# Designing a minibinder against an S-protein homolog

The target is an S-protein homolog from Amygdaloideae, the plant subfamily that includes almonds and cherries. The site addressed here consists mostly of β-strands, with some neighbouring loop residues, and the binder is a 68-residue miniprotein.

Target sequence, possibly one domain of the protein: MSSNVVFLLVTTLLAMAAQCNANFPYYFGDFKVSIRNGFSGNIKLEVNCTSFDDDLGRHWLRKGETYSFSFHTDILGTTTWDCRLATQDAPLGTSQLFKCDYDFLKKCDFRECKWDVRDDTEYLLDIPQNKYVRWAHT

Starting binder: MTYKVRLKDDGPLDPDNIIGIMVEKDGDKYHDFVYYKFAGEDFDEDDSEYVEITEEEYEEIERKRAEQ

The two are predicted to dock like this:
């Protein structure tokens, strides 16, 4: 194969990858996830966030406390954080509190996904609207 | 791992006097630090006010927090 054909094949493959992730520039960079214990009562919240590569361990939050962590996303836009939530009495379930999805990250203002865990469910701060909203986890 | 705390005042290493805990995993750019705020107080992300503690001290603090 000539160098020109190899160059064209490599640039074409890179273009195809960019088309598969059309929002790539918005997914790549430094991000922060924040999780607040927004319970109305004096209830402790346990948070354990994991990614493919890392397990951040268990962290207990008293009422009104926030757990935060920062990270770089991967170049392929596949970074996710799944966080197990629990109280002293019961597990609450696992929610994906970070993913490389344009509509999701737009609410994070492409920098910080702020979650408020309340009595009924977790709420995501829509930073552009300055309003907490429910987010439908897929 | 490096463990750091921010104290409310010059008092003891005790859950009631701790307003932030930071845990850093050396050499891991994805998790440079971990911290949290106490209820009703704004938290300054500037880590110059954090003091380093031992892993044993960190474990004792977390044990006490779990008991409250």
């Amino acid at each position: 194969m000539s160098s020109n054909v190899v160059f064209l094949l490599v640039t074409t493959l890179l273009a195809m990858a960019a088309q598969c992730n059309a929002n790539f520039p918005y997914y790549f960079g430094d991000f922060k996830v924040s999780i607040r214990n927004g319970f109305s009562g004096n209830i402790k919240l346990e948070v354990n966030c994991t990614s493919f590569d890392d397990d951040l361990g268990r962290h207990w939050l008293r009422k009104g406390e926030t757990y935060s962590f920062s990270f770089h996303t991967d170049i392929l836009g596949t970074t996710t954080w799944d966080c197990r939530l629990a109280t002293q009495d019961a597990p609450l379930g696992t929610s994906q509190l970070f993913k490389c999805d344009y509509d999701f990250l737009k609410k994070c203002d492409f920098r910080e996904c702020k979650w408020d865990v309340r009595d009924d469910t977790e709420y995501l701060l829509d930073i552009p609207q300055n309003k907490y909203v429910r987010w439908a986890h897929t | 791992m490096t463990y750091k705390v921010r104290l409310k005042d010059d008092g003891p290493l005790d859950p009631d006097n701790i307003i932030g805990i930071m845990v850093e995993k050396d050499g891991d750019k994805y998790h440079d630090f971990v911290y949290y705020k106490f209820a009703g107080e704004d938290f300054d992300e500037d880590d110059s006010e954090y003091v380093e503690i031992t892993e044993e001290e960190y474990e004792e603090i977390e044990r006490k927090r779990a008991e409250q």

All structures and binding effects described here come from computation, not from laboratory measurement.

The site centres on the target stretch from His59 to His72, which mixes hydrophobic, polar and charged side chains. In the starting model, binder Val34, Tyr35 and Tyr36, on the third strand, lie against target Tyr67, Ser68 and Leu61, respectively. Salt bridges join binder Asp16, Lys25, Glu45 and Arg65 to target Arg62, Asp54, Lys32 and Glu65, in that order.

Each variant is built on and compared with the running best, initially the starting design. Mutations are always in the binder.

## Variant 1: Gln37, Lys45 and Lys65

With glutamine in place of Lys37 and lysine in place of both Glu45 and Arg65, the variant probably comes out behind in the prediction. Lys45 would face target Lys32 with a like charge, and Lys65 lacks the guanidinium group that offers several hydrogen bonds at once. No reliable pose emerges to show whether either matters, and the starting design stays.

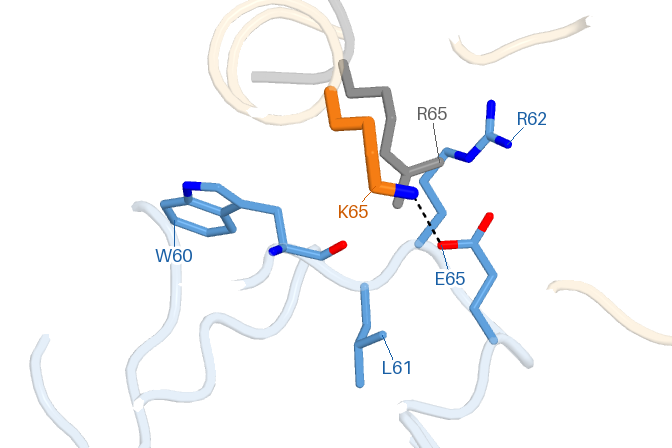
Lysine in place of binder Arg65 near target Trp60, Leu61, Arg62 and Glu65, with the old side chain gray, the new one orange and target residues blue. Here and below, any dashes link polar atoms that lie close in one sampled model; the text follows the consensus of the predictions, so the two can differ.

## Variant 2: Met32

Methionine in place of Asp32 is expected to make a weaker binder, and is not kept. This loop aspartate has no consistent target contact and the variant cannot be placed with confidence, so contacts do not explain the loss. The short, polar side chain may help shape the binder's loop.

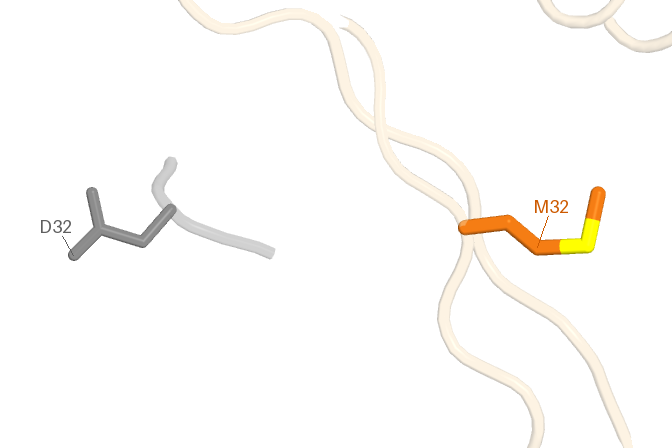
Methionine in place of binder Asp32, laid onto the earlier pose, with no target residue close enough to draw.

## Variant 3: Leu36, Asp38 and Met45

Leucine in place of Tyr36, aspartate in place of Phe38 and methionine in place of Glu45 leave the prediction about level. They remove a ring resting on target Leu61 and Glu65, another grazing Glu65, and the acid paired with target Lys32. None appears indispensable, although the new pose is uncertain. The starting design remains the running best.

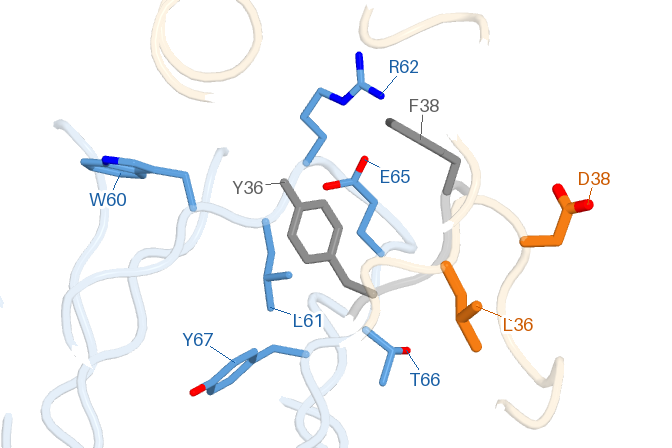
Leucine and aspartate in place of binder Tyr36 and Phe38, near target Leu61, Glu65, Thr66 and Tyr67.

## Variant 4: Ile5, Phe35 and Asn37

This variant has isoleucine in place of Val5, phenylalanine in place of Tyr35 and asparagine in place of Lys37. The modelled interface is about as good as before, and nothing is carried forward. Position 5 makes no lasting contact, while Phe35 only brushes target Tyr67 and Ser68, where tyrosine rested on Ser68. Asn37, like the lysine, skims target Glu65 and Thr66.

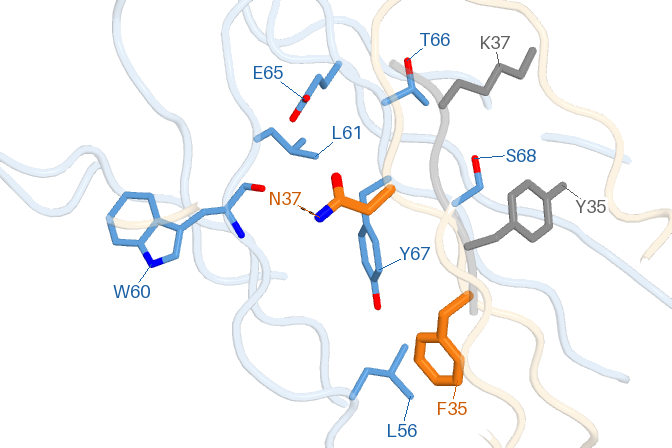
Phenylalanine and asparagine in place of binder Tyr35 and Lys37 near target Glu65, Thr66, Tyr67 and Ser68, with the old binder laid onto the new pose.

## Variant 5: Lys45 and Trp68

Lysine in place of Glu45, with tryptophan in place of Gln68, makes little predicted difference and is set aside. The mutations remove the side chains that pair with target Lys32 and hydrogen-bond to target Arg62. The new pose is unresolved, but tolerance of a charge reversal suggests that the Lys32 salt bridge contributes little.

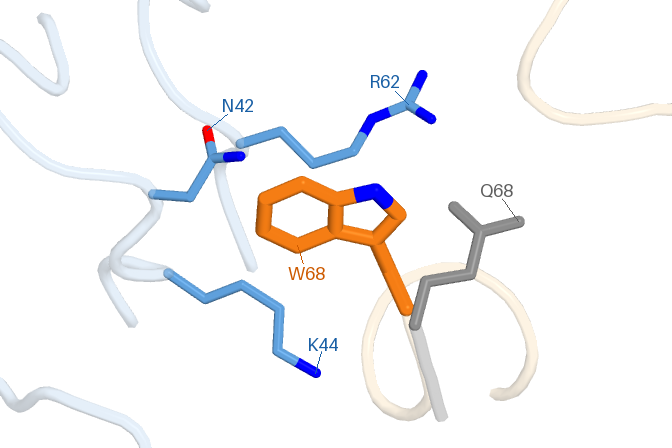
Tryptophan in place of binder Gln68, near target Asn42, Lys44 and Arg62.

## Variant 6: Ile37, Val38 and Leu67

Given isoleucine in place of Lys37, valine in place of Phe38 and leucine in place of Glu67, the design is expected to be a stronger binder and becomes the running best. Contacts hardly change: the two strand residues graze the target around Glu65, and helix residue 67 grazes target Lys44. Isoleucine and valine are β-branched and favor extended backbones, so they may steady the strand, but no mutation is tested alone.

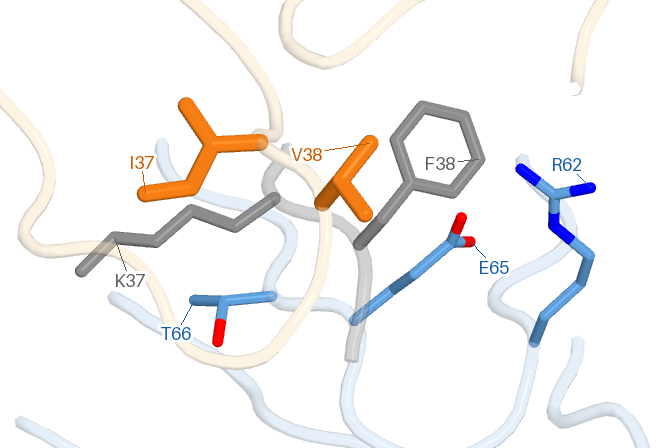
Isoleucine and valine in place of binder Lys37 and Phe38, near target Arg62, Glu65 and Thr66.

## Variant 7: Tyr39 and Ile66

Tyrosine in place of Ala39 and isoleucine in place of Ala66 give an essentially unchanged prediction and are not retained. The pose shifts, with Tyr39 meeting target Glu65, where alanine met Gly64, and Ile66 reaching target Trp60. Binder Phe33 and Val34 gain contacts too, but binder Pro15 and Asp16 release target Arg62, so gains and losses may cancel.

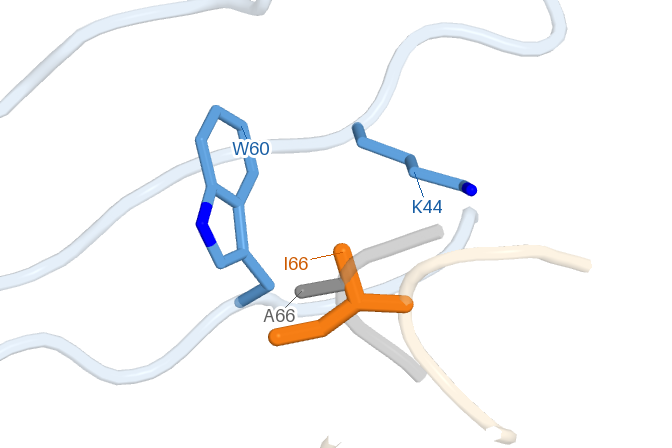
Isoleucine in place of binder Ala66, beside target Lys44 and Trp60.

## Variant 8: Leu34

With leucine in place of Val34, the modelled interface deteriorates sharply, and valine stays. This third-strand residue makes only glancing contact with target Ser68, and no dependable pose is found for leucine. The longer side chain may crowd the interface or disturb the binder's own packing.

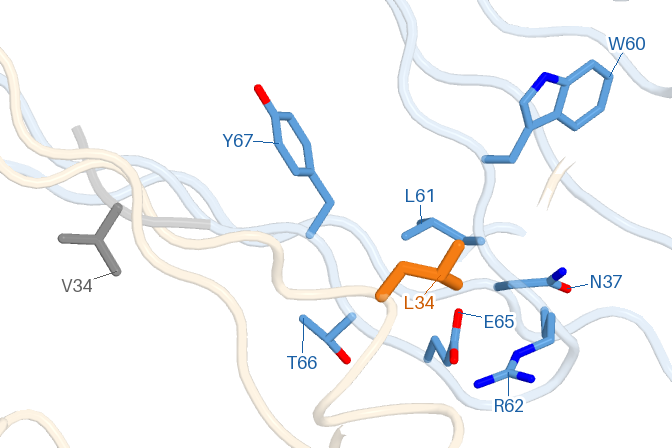
Leucine in place of binder Val34, laid onto the earlier pose, near target Trp60, Leu61, Thr66 and Tyr67.

## Variant 9: Tyr32 and Leu66

Tyrosine in place of Asp32 and leucine in place of Ala66 come out far behind in the prediction and are dropped. Asp32 lies lightly against target Ser70 and Phe71, and the Ala66 backbone bonds to target Lys44; the variant's position is unclear. Since position 66 has accepted isoleucine while position 32 has not accepted methionine, tyrosine is the likelier cause.

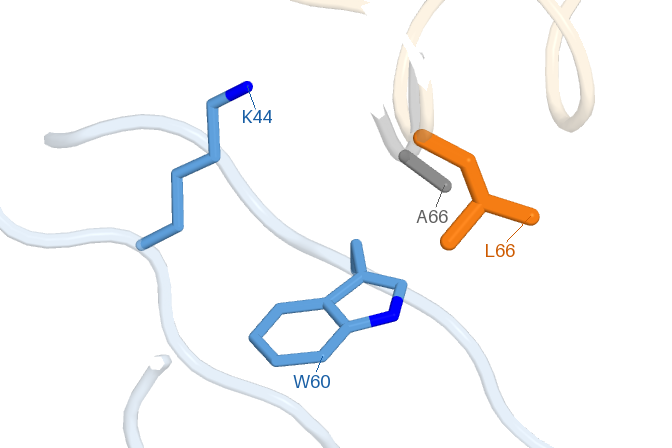
Leucine in place of binder Ala66, beside target Lys44 and Trp60.

## Variant 10: Ser29 and Trp35

For serine in place of Lys29 and tryptophan in place of Tyr35, predicted binding holds roughly steady, leaving the running best unchanged. The larger ring covers target His59, Tyr67 and Phe69, but the backbone bonds from position 35 to target Ser68 and position 29 to target His72 are no longer seen. Binder Lys25 and Tyr36 also lose contacts, perhaps offsetting the added packing.

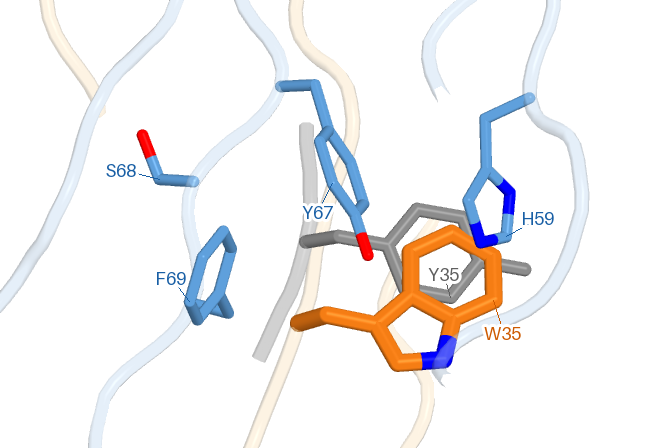
Tryptophan in place of binder Tyr35, beside target His59, Tyr67, Ser68 and Phe69.

## Variant 11: Asp45 and Met67

Aspartate in place of Glu45 and methionine in place of Leu67 come out neither ahead nor behind in the prediction, and are not adopted. The shorter acid loses the salt bridge to target Lys32, again suggesting that this pairing is dispensable. Methionine, like leucine, just reaches target Lys44, and binder Tyr30 leaves target His72.

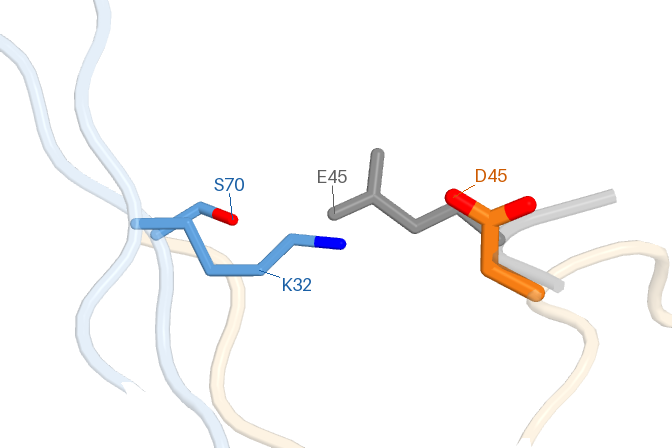
Aspartate in place of binder Glu45, near target Lys32 and Ser70.

## Variant 12: Glu32 and Gly65

A design with glutamate in place of Asp32 and glycine in place of Arg65 is expected to be a much weaker binder. It has no credible pose and is discarded. Glycine removes the salt bridge to target Glu65 and the side-chain bond to the target Trp60 backbone, and may loosen the helix. Glutamate keeps the charge at position 32 but lengthens the side chain, so either mutation could be responsible.

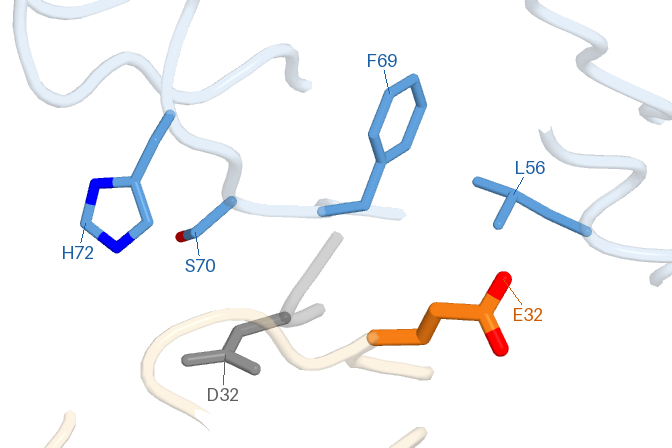
Glutamate in place of binder Asp32, laid onto the earlier pose, near target Leu56, Phe69, Ser70 and His72.

## Variant 13: Arg16, Thr29 and Gln30

Arginine in place of Asp16, threonine in place of Lys29 and glutamine in place of Tyr30 put the variant far behind in the prediction, and it goes no further. Asp16 pairs with target Arg62, and the other two original loop residues contact target His72. Repulsion between the arginines is a plausible cause, but unconfirmed without a trustworthy pose.

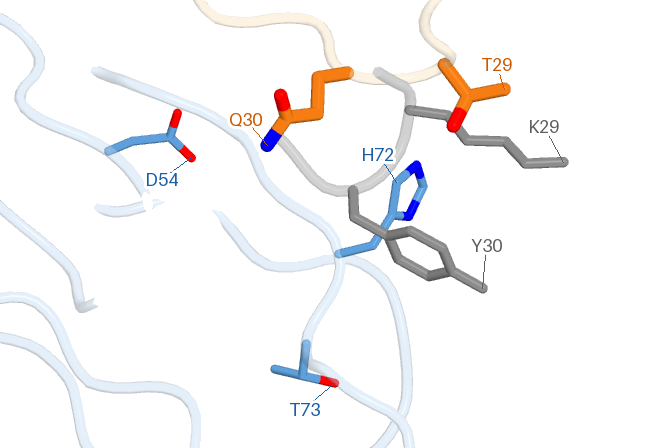
Threonine and glutamine in place of binder Lys29 and Tyr30, laid onto the earlier pose, near target Asp54, His72 and Thr73.

## Variant 14: Leu5 and Ala58

With leucine in place of Val5 and alanine in place of Tyr58, the modelled interface deteriorates, and both are left out. Position 5 remains without a steady contact, helix position 58 loses a faint one with target His59, and binder Phe33 gains one with target Ser70. These small changes explain little; the binder's own packing may suffer.

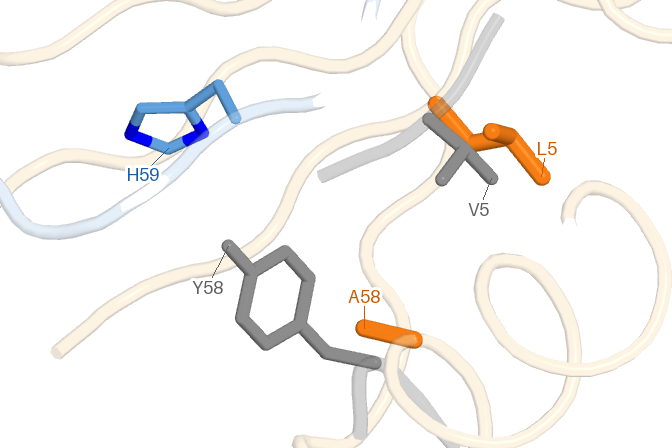
Leucine and alanine in place of binder Val5 and Tyr58, with target His59.

## Variant 15: Ser34

Serine in place of Val34 leaves predicted binding much the same and is not taken up. Where valine grazed target Ser68, serine forms a backbone hydrogen bond with target Ser70. Binder His31, Tyr35 and Tyr36 gain contacts, while Tyr30 leaves target His72 and Tyr36 leaves target Leu61. A small residue evidently fits, with no net benefit here.

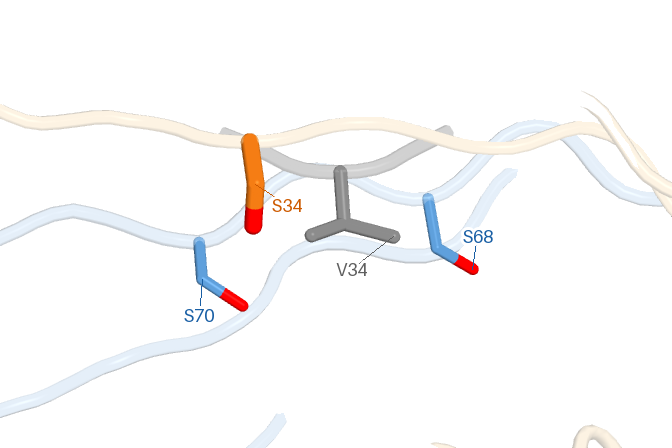
Serine in place of binder Val34, beside target Ser68 and Ser70.

## Variant 16: Asp30 and Gln36

Aspartate in place of Tyr30 and glutamine in place of Tyr36 come out ahead in the prediction, and both enter the running best. Position 30 gives up its contact with target His72. Gln36 pairs its backbone with target Ser68, binder Ile37 takes over the old ring's packing against target Leu61 and Tyr67, and binder Tyr35 reaches target Phe69. Closer strand pairing may outweigh the lost salt bridge between binder Lys25 and target Asp54, though neither mutation can be credited alone.

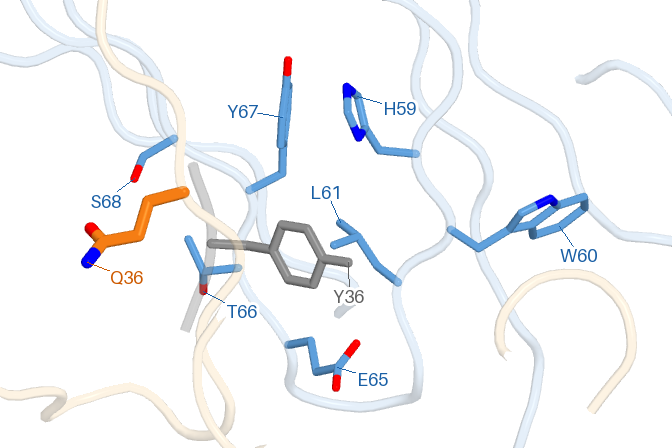
Glutamine in place of binder Tyr36, near target Leu61, Thr66, Tyr67 and Ser68.

## Variant 17: Thr34, Tyr45 and Trp65

Threonine in place of Val34, tyrosine in place of Glu45 and tryptophan in place of Arg65 are expected to make a far weaker binder, and none is kept. The original residues bond to target Ser70, Lys32 and Glu65, respectively, while the variant finds no well-defined pose. Tryptophan cannot reproduce arginine's salt bridge, making it a suspect, although the other mutations may contribute.

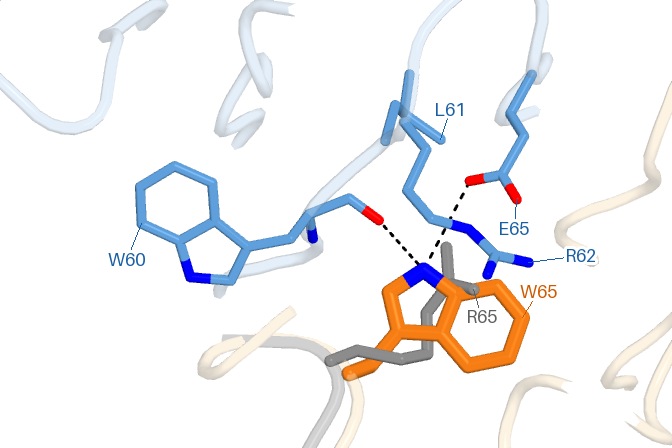
Tryptophan in place of binder Arg65, near target Trp60, Leu61, Arg62 and Glu65.

## Variant 18: Ala34

With alanine in place of Val34, the modelled interface improves, and the variant becomes the running best. Contacts do not explain this: the backbone bond to target Ser70 gives way to light contact with Phe69 and Ser70, and binder Asp16 loses its salt bridge to target Arg62. Limited room at position 34 would fit leucine's large penalty and the tolerance of serine, whose polar hydroxyl may cancel the benefit of its size.

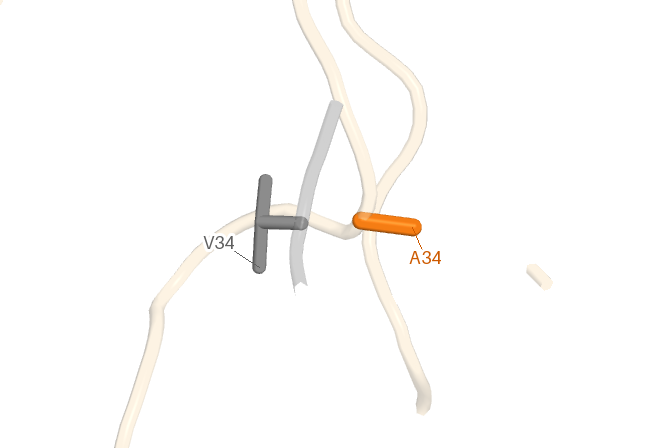
Alanine in place of binder Val34, with no target residue close enough to draw.

## The final design

The best design overall carries Asp30, Ala34, Gln36, Ile37, Val38 and Leu67. It is expected to be a much stronger binder than the start, and its interface is predicted with confidence.

Final binder: MTYKVRLKDDGPLDPDNIIGIMVEKDGDKDHDFAYQIVAGEDFDEDDSEYVEITEEEYEEIERKRALQ

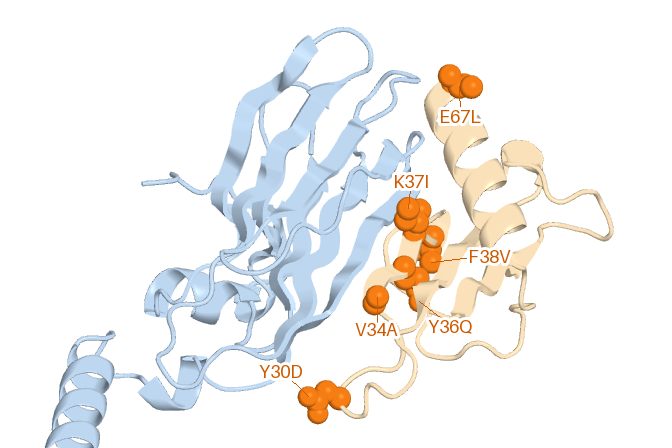
The final complex, with the target pale blue, the binder pale orange and side chains that differ from the start as orange spheres.

## What the target wants from a binder

The predictions favor a binder strand paired with the target's, with backbone hydrogen bonds from binder Gln36, Val38 and Gly40 to target Ser68, Thr66 and Gly64. Between these, an aromatic residue at binder position 35 covers target His59, Tyr67 and Phe69, and a hydrophobic isoleucine at 37 meets target Leu61, Glu65 and Tyr67. Position 34 does best with small, nonpolar alanine, and positions 36 and 38 need no ring.

Around the strand, binder Arg65 bonds to target Glu65 and the Trp60 backbone, despite lying near positively charged Arg62. The backbones of binder Arg65 and Ala66 engage target Lys44, and those of binder Pro15 and Ile18 engage target Arg62. Binder Asp42 pairs with target Lys114, and binder Phe43 rests on target Lys32 and Glu112, although neither position is tested by mutation.

The predictions favor keeping binder Asp32 and Arg65, since every variant replacing either falls behind, though one only probably, and Arg65 is never changed alone. They argue against leucine at position 34 and, less specifically, against arginine at 16 or disturbing Val5 and Tyr58 together. The salt bridge from binder Glu45 appears optional, and extra bulk at positions 35, 39, 66 and 68 brings no predicted gain in the combinations tried.